# Fitting a nanobody to the helices and loop of RidA

An exposed protein backbone offers hydrogen bonds, but a binder must compete with water to make them. The site considered here, on the bacterial enamine deaminase RidA, sets a glycine-rich loop beside helices bearing both nonpolar and charged side chains. The chemical problem is to cover the nonpolar surface while giving the polar groups suitable partners.

Target sequence: MNEAELNAGLCATPQYRYADRLGDRLFVAGQVPLDSHGHLVGPQDPGAQALQCLRNLEQLLAVHEFQVKDIRQLVVYVIGDQASLSAAWSAVAGWFGGQVPPATLLGVAGLGYVGQLVEIDATVIKA

Starting nanobody: QVQLVETGGGLVQAGGSLRLSCAASGRSISYYTIAWFRQAPGTEREFVALIFGSGRTKYADSVKGRFVISRDNDKNMAYLQMNSLKSEDTAIYYCGANEVTSPDFSYSASDFKYWGQGTQVTVSS

The two are predicted to dock like this:
Amino acid sequence: MNEAELNAGLCATPQYRYADRLGDRLFVAGQVPLDSHGHLVGPQDPGAQALQCLRNLEQLLAVHEFQVKDIRQLVVYVIGDQASLSAAWSAVAGWFGGQVPPATLLGVAGLGYVGQLVEIDATVIKA
Amino acid sequence: QVQLVETGGGLVQAGGSLRLSCAASGRSISYYTIAWFRQAPGTEREFVALIFGSGRTKYADSVKGRFVISRDNDKNMAYLQMNSLKSEDTAIYYCGANEVTSPDFSYSASDFKYWGQGTQVTVSS
């Protein structure tokens, strides 16, 4: 919905705000593994989906003048068995170079888009 | 599959600077940890620097403070700025990429799946 977010190549969210900035805080919608055209990235691949979620998060932060270091907490939602949770987590940990902010990894029964296996929520606050 | 091409090598006097570029095609570099390695004749590829997806960087002790790794996801480029060059920096420099699927953060050359062809850097005294 925000024009700057669309211009940065994030998927359109016409029904809700993708992010809402209040001072030193950025409230973000859950990151989903869609590209700028709304296509699922990494079908049946929770690791690839986790990476796309993080790429979308990084781009959203940049649009709002925040940085990856401002991520204070993550919640990683994964559909599937323990192997799927492990694959998603390995991608998250690798992306952060082993310095992941405080994080929760949860198995869930379903997520909002067809084929979606991973969603990532974040708490974002400037120091 | 990502394809990588290094440019920017050449002959430079000791104390000088060079900027190496790594152009990626086929896939966005945002999906990869990007690293620079170098190789002098008769040696194995030596780690120089890496940049994680998050933007966190690591450097070999021999280049720390002199070299700066960076990336520009929009241009699908990674860079190595090399300052205060020494004759010991003479080598072929390789850009490598690894998909971010492993928590091991002390990457050896064997952990990187995709490589460019290399670019020669020669530092003269």
């Amino acid at each position: 919905m925000n024009e700057a977010e669309l211009n940065a190549g994030l998927c359109a969210t016409p029904q809700y705000r993708y992010a809402d900035r209040l001072g030193d805080r950025l409230f973000v919608a859950g990151q989903v593994p869609l590209d700028s055209h709304g296509h699922l990235v990494g079908p049946q691949d929770p690791g690839a989906q986790a990476l796309q979620c993080l790429r979308n998060l990084e781009q959203l932060l940049a649009v709002h003048e925040f940085q990856v270091k401002d991520i204070r907490q993550l919640v990683v939602y994964v559909i599937g068995d323990q192997a799927s949770l492990s694959a998603a987590w390995s991608a998250v940990a690798g992306w952060f170079g082993g310095q992941v902010p405080p994080a929760t990894l949860l198995g869930v029964a379903g997520l909002g888009y067809v084929g979606q296996l991973v969603e990532i929520d974040a708490t974002v606050i400037k120091a | 599959q990502v394809q990588l091409v290094e440019t920017g090598g050449g002959l430079v006097q000791a104390g000088g600077s060079l900027r190496l570029s790594c152009a990626a095609s086929g896939r966005s570099i945002s999906y990869y940890t990007i690293a620079w390695f170098r190789q002098a004749p008769g040696t194995e590829r030596e780690f120089v620097a890496l940049i994680f997806g998050s933007g966190r960087t690591k450097y070999a002790d021999s280049v720390k403070g002199r070299f700066v790794i960076s990336r520009d996801n929009d241009k699908n480029m990674a860079y190595l700025q090399m300052n205060s060059l020494k004759s010991e920096d003479t080598a072929i420099y390789y850009c490598g990429a690894n998909e971010v699927t492993s928590p091991d953060f002390s990457y050896s050359a064997s952990d990187f799946k995709y490589w460019g062809q290399g670019t020669q850097v020669t530092v003269s005294s």

Numbering runs sequentially along each chain, rather than following an antibody scheme. All structures and changes in binding are computed, not measured.

The nanobody initially uses all three of its binding loops. In CDR1, S30 and Y31 meet target L51, Q52 and R55. In CDR2, F52, S54 and R56 follow the target from W95 to Q99. In CDR3, V100 rests against target L51 and W95, and F105 against target A93, G97 and G98. Each step makes swaps in the template, the best nanobody so far, and is compared with it.

## The surface around target L51 and W95

The first step combines G53L, S54G, V100A and T101D, and is predicted to be roughly neutral. Binder L53 gains packing against target L51 and W95, while A100 gives it up. Binder G54 keeps the main-chain hydrogen bond to target W95 but loses serine's other contacts, and D101 finds no steady partner. CDR1 also loosens against target Q52 and R55. Gains and losses may cancel, and the template stays.

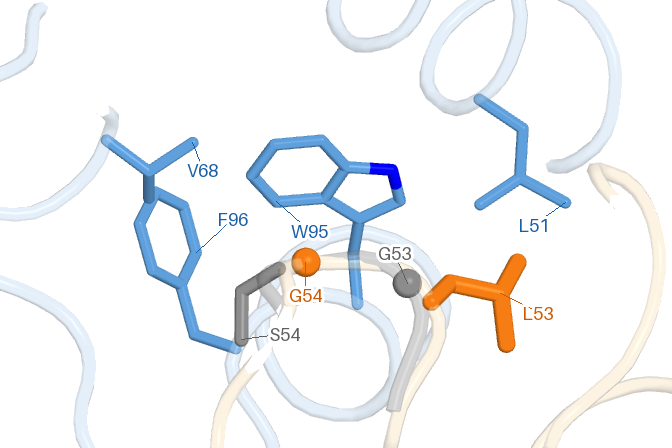
Swaps S54G and G53L near target L51, W95 and F96, with old side chains gray, new ones orange and target residues blue. Only one of the repeated predictions is pictured each time, with dashes for its possible hydrogen bonds; the text counts only contacts that most of the models share.

Next, N98Y with V100I is expected to bind much more tightly. Binder I100 retains valine's contacts with target L51 and W95 and also reaches G94, plausibly because its extra carbon covers more nonpolar surface. Binder position 98 makes no steady contact before or after, though an indirect contribution is possible. Binder Y31 loses its hydrogen bond to target Q52. Both swaps enter the template.

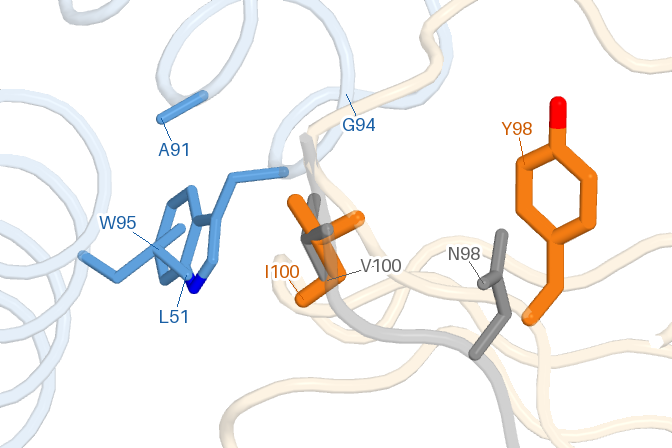
Swaps V100I and N98Y with target L51, A91, G94 and W95.

For R56N with I100V, predicted affinity declines sharply. Binder V100 touches target L51 and G94 but misses W95. Binder N56 bonds to the backbone of target F96, replacing arginine's bond to the G97 backbone and its packing against Q99. Shorter reach at either position could be responsible. Neither swap is kept.

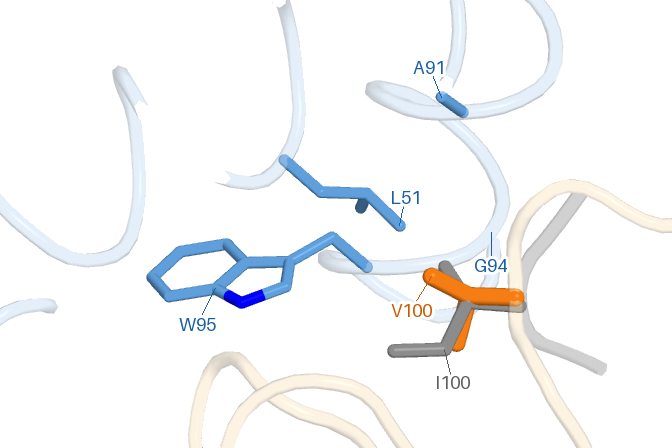
Swap I100V beside target L51, G94 and W95.

## CDR2 along the target backbone

Placing S54W and R56M in the template appears strongly unfavorable to modelled binding. No reliable bound arrangement emerges, so the new contacts are unknown. Tryptophan adds bulk where binder S54 hydrogen-bonds to the target W95 backbone, and methionine cannot donate arginine's bond to target G97. The template stands.

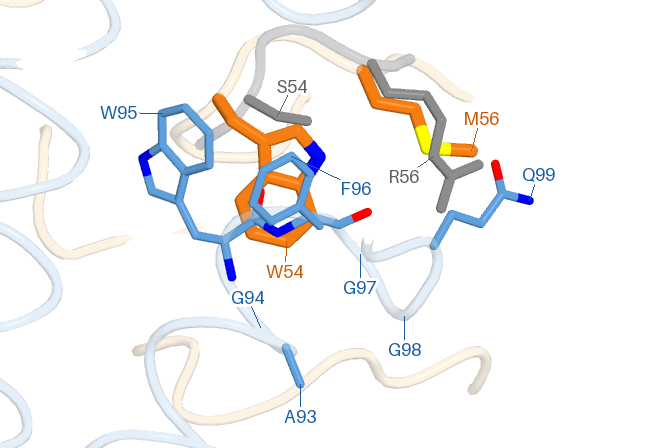
Swaps S54W and R56M, overlaid on the template's pose, near target W95, F96, G97 and Q99.

With S54H and R56K, the prediction is a large loss of affinity, again without a dependable pose. Lysine preserves the positive charge but lacks arginine's flat group of hydrogen-bond donors. Charge alone may be insufficient, although the histidine could equally be at fault. Both are discarded.

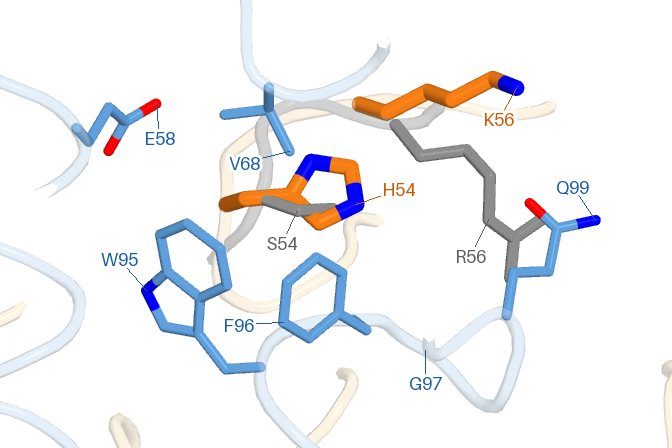
Swaps S54H and R56K near target W95, F96, G97 and Q99.

## CDR1 and the neighboring loops

The computed effect of S30F with G53R is strongly detrimental, and the binder's placement becomes uncertain. Phenylalanine cannot supply the side-chain hydrogen bond that serine can offer target R55. Arginine adds bulk and charge where binder G53 now bonds to target W95, main chain to main chain. Either could disturb the fit, and the template is unchanged.

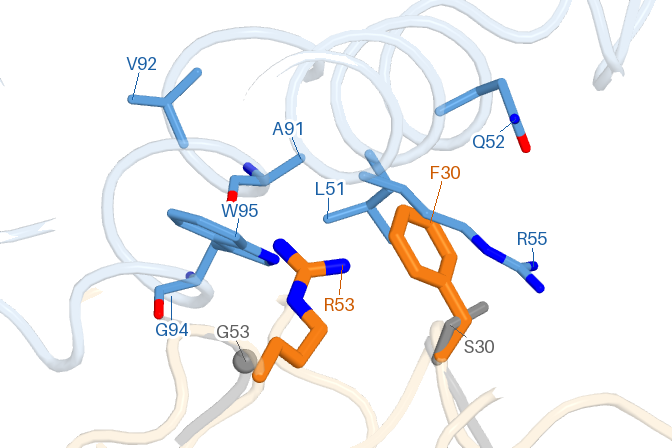
Swaps G53R and S30F, superimposed on the template's pose, near target L51, R55 and W95.

Together, S30L, Y31S, F52Y and R56S amount to a large predicted setback. Binder L30 still lies against target R55 but forms no hydrogen bond, S31 only grazes target L51, and S56 loses steady contact. Binder Y52 covers target G97 as phenylalanine does. The lost contacts offer a likely explanation, and the set is dropped.

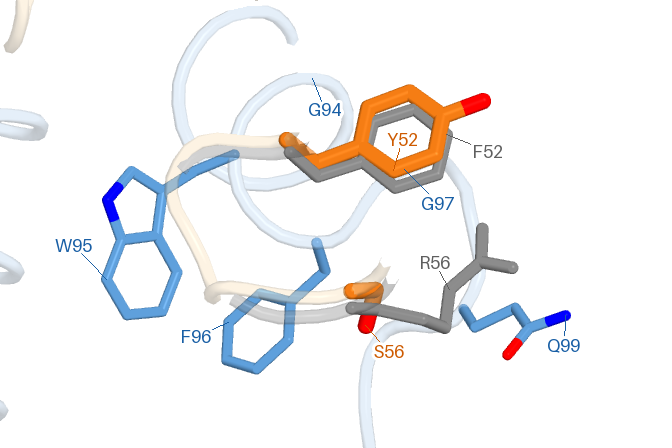
Swaps F52Y and R56S near target W95, G97 and Q99.

The pair S54Y and P103L probably leaves the binder holding the target far less tightly. Binder P103 has no steady contact to lose, and the variant has no trustworthy pose to inspect. A ring at binder position 54 may disturb the backbone pairing, or removing proline may reshape CDR3. Neither swap is retained.

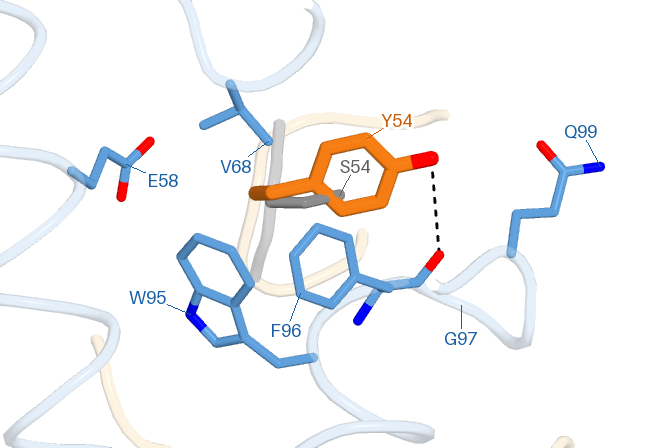
Swap S54Y near target V68, W95 and F96.

For Y31F with G53D, computed affinity falls far below the template's, and no convincing complex forms. Phenylalanine preserves the ring with which binder Y31 meets target L51. Aspartate brings charge close to target W95, where shedding water could be costly. That makes it the likelier suspect, without isolating it. The template stays.

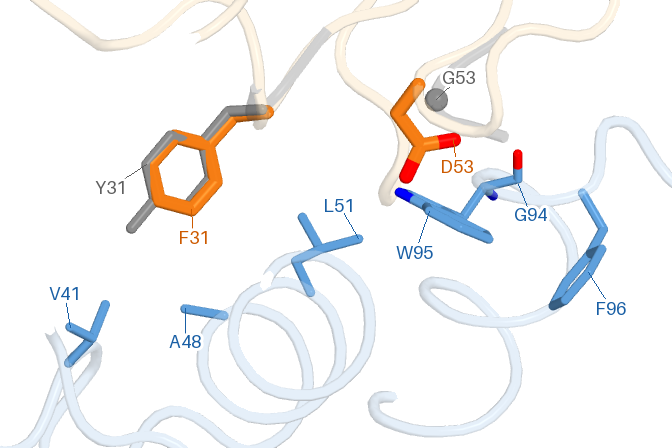
Swaps Y31F and G53D, placed on the template's pose, near target L51 and W95.

## The target stretch from W95 to Q99

Introducing F52Y and S54G appears favorable to predicted binding. Binder Y52 keeps a ring against target G97, whose lack of a side chain exposes flat backbone. Binder G54 sheds serine's other contacts but preserves the main-chain bond to target W95. Binder R56 gains a hydrogen bond to target Q99, while G53 loses its main-chain pairing with W95. Glycine's flexibility may let CDR2 settle differently, but both swaps have appeared in unimproved combinations, and neither earns sole credit. Both join the template.

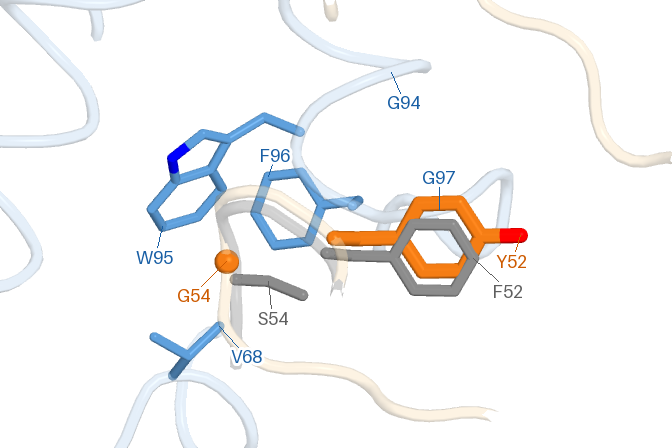
Swaps S54G and F52Y beside target W95, F96 and G97.

With Y52F and R56N, the forecast is a loss of affinity. The ring still covers target G97, but binder N56 again trades arginine's contacts with target G97 and Q99 for a bond to the F96 backbone. Other contacts shift too: binder Y31 moves from target L51 to R55, and T101 leaves target G47. Asparagine seems a poor substitute, though the missing hydroxyl may also count. The template is retained.

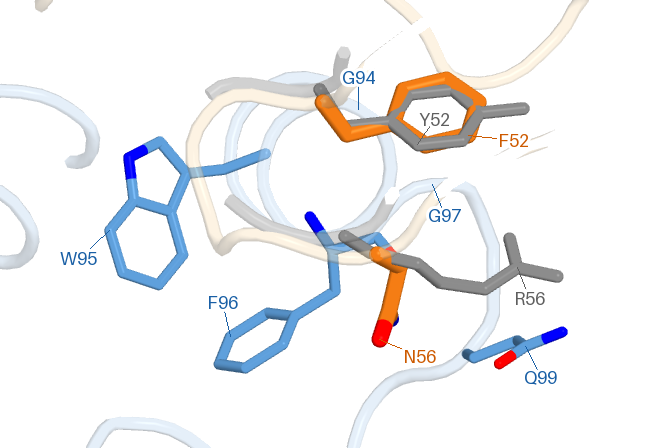
Swaps R56N and Y52F near target F96, G97 and Q99.

The modelled effect of S30Y, G54Y, R56G and P103Y is severely detrimental. Yet the tyrosines all find partners: binder Y30 hydrogen-bonds to target L51, R55 and W95, Y54 lies against target V68, W95 and F96, and Y103 meets target S90 and A93. A ring can therefore fit at position 54. Binder G56, however, makes no steady contact, and the added packing may not repay the loss of arginine. These swaps are set aside.

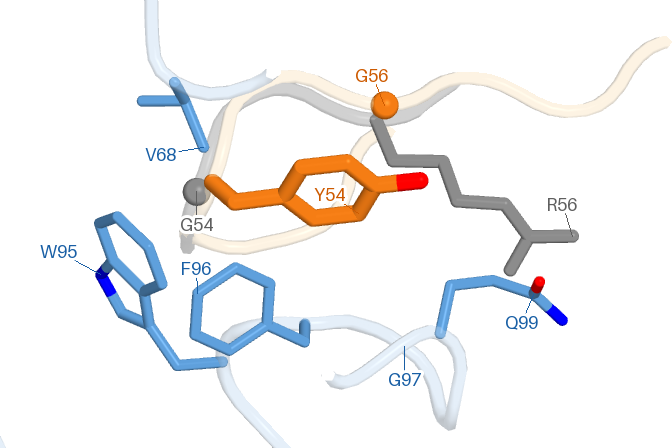
Swaps G54Y and R56G with target V68, W95, F96, G97 and Q99.

## CDR3 and the adjoining CDR2 contacts

Combining Y52G and T101V brings a major predicted setback, with no well-defined pose. Glycine removes the ring over target G97. Valine keeps the shape of binder T101, which touches target G47 and A91, but lacks its hydroxyl. Losing the ring is the larger chemical change and plausibly the costlier. The template holds.

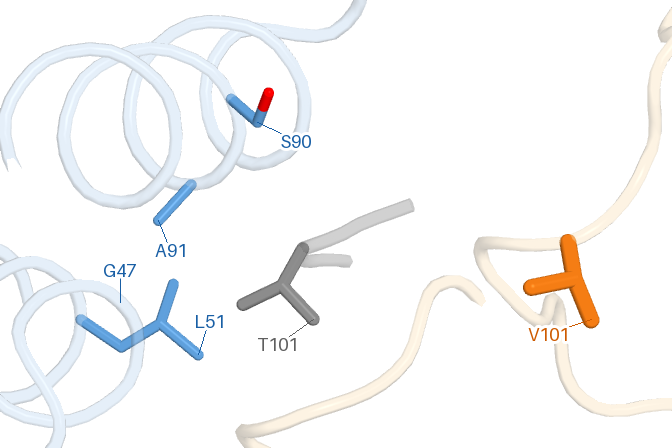
Swap T101V, mapped onto the template's pose, near target G47 and A91.

The set I29L, P103G, Y107D and A109E is expected to tighten binding. Binder positions 29, 107 and 109 have no steady target contact before or after, and G103 only brushes target S90 and G94, where proline packs. Binder R56 loses its bond to target Q99, and T101 its contact with A91. The contacts do not explain the gain. All four swaps enter the template.

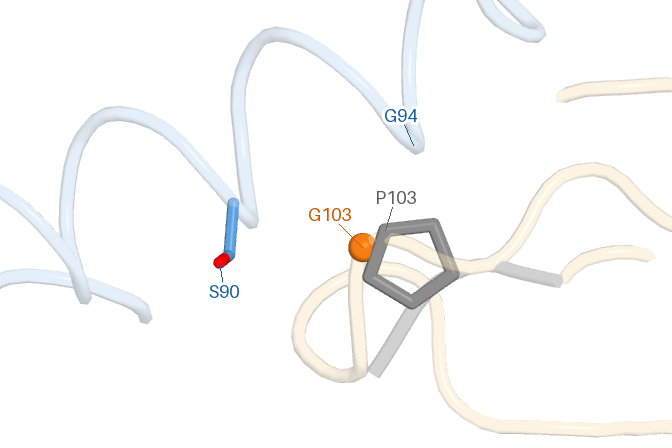
Swap P103G beside target S90 and G94.

For Y52N with R56S, predicted affinity drops steeply, and the binder has no reliable placement. Small polar side chains replace both the ring and the arginine that engage target G97, probably leaving that loop poorly held. The template is unchanged.

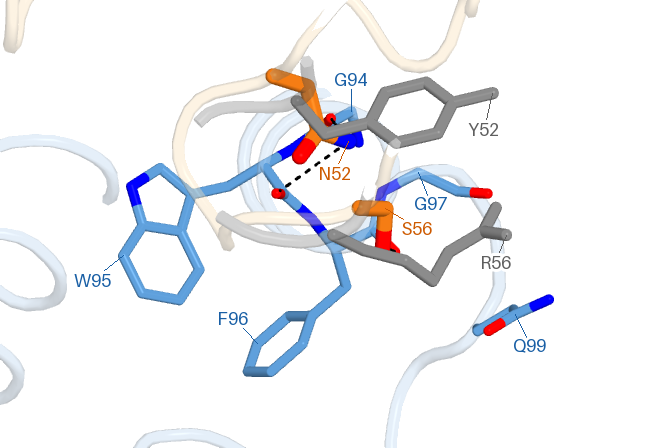
Swaps Y52N and R56S near target G97 and Q99.

## What the site asks of a binder

The best design carries I29L, F52Y, S54G, N98Y, V100I, P103G, Y107D and A109E. It has a confidently modelled interface and is predicted to bind far better than the starting nanobody.

Final nanobody: QVQLVETGGGLVQAGGSLRLSCAASGRSLSYYTIAWFRQAPGTEREFVALIYGGGRTKYADSVKGRFVISRDNDKNMAYLQMNSLKSEDTAIYYCGAYEITSGDFSDSESDFKYWGQGTQVTVSS

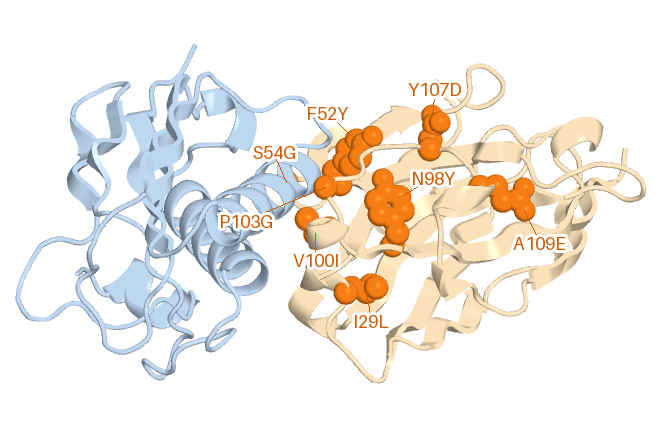
The final complex, with the target pale blue, the binder pale orange and side chains that differ from the start as orange spheres.

Every step changes several residues, so single-position preferences remain inferences. The predictions favor isoleucine at binder position 100, against target L51, G94 and W95, and an aromatic ring at position 52, over target G97. They favor arginine at 56, reaching the target G97 backbone and Q99; every variant replacing it fares worse. Glycines at binder 53 and 54 suit hydrogen bonding with target W95, although leucine at 53 and serine at 54 appear tolerable. Binder S30 supplies a polar partner for target R55 and Y31 covers L51, while T101 against target G47 and F105 against G97 and G98 complete the interface.

The predictions disfavor combinations that put charge at binder 53, a ring at 54 or a small side chain at 52, or that replace S30 or R56, even when new contacts appear elsewhere.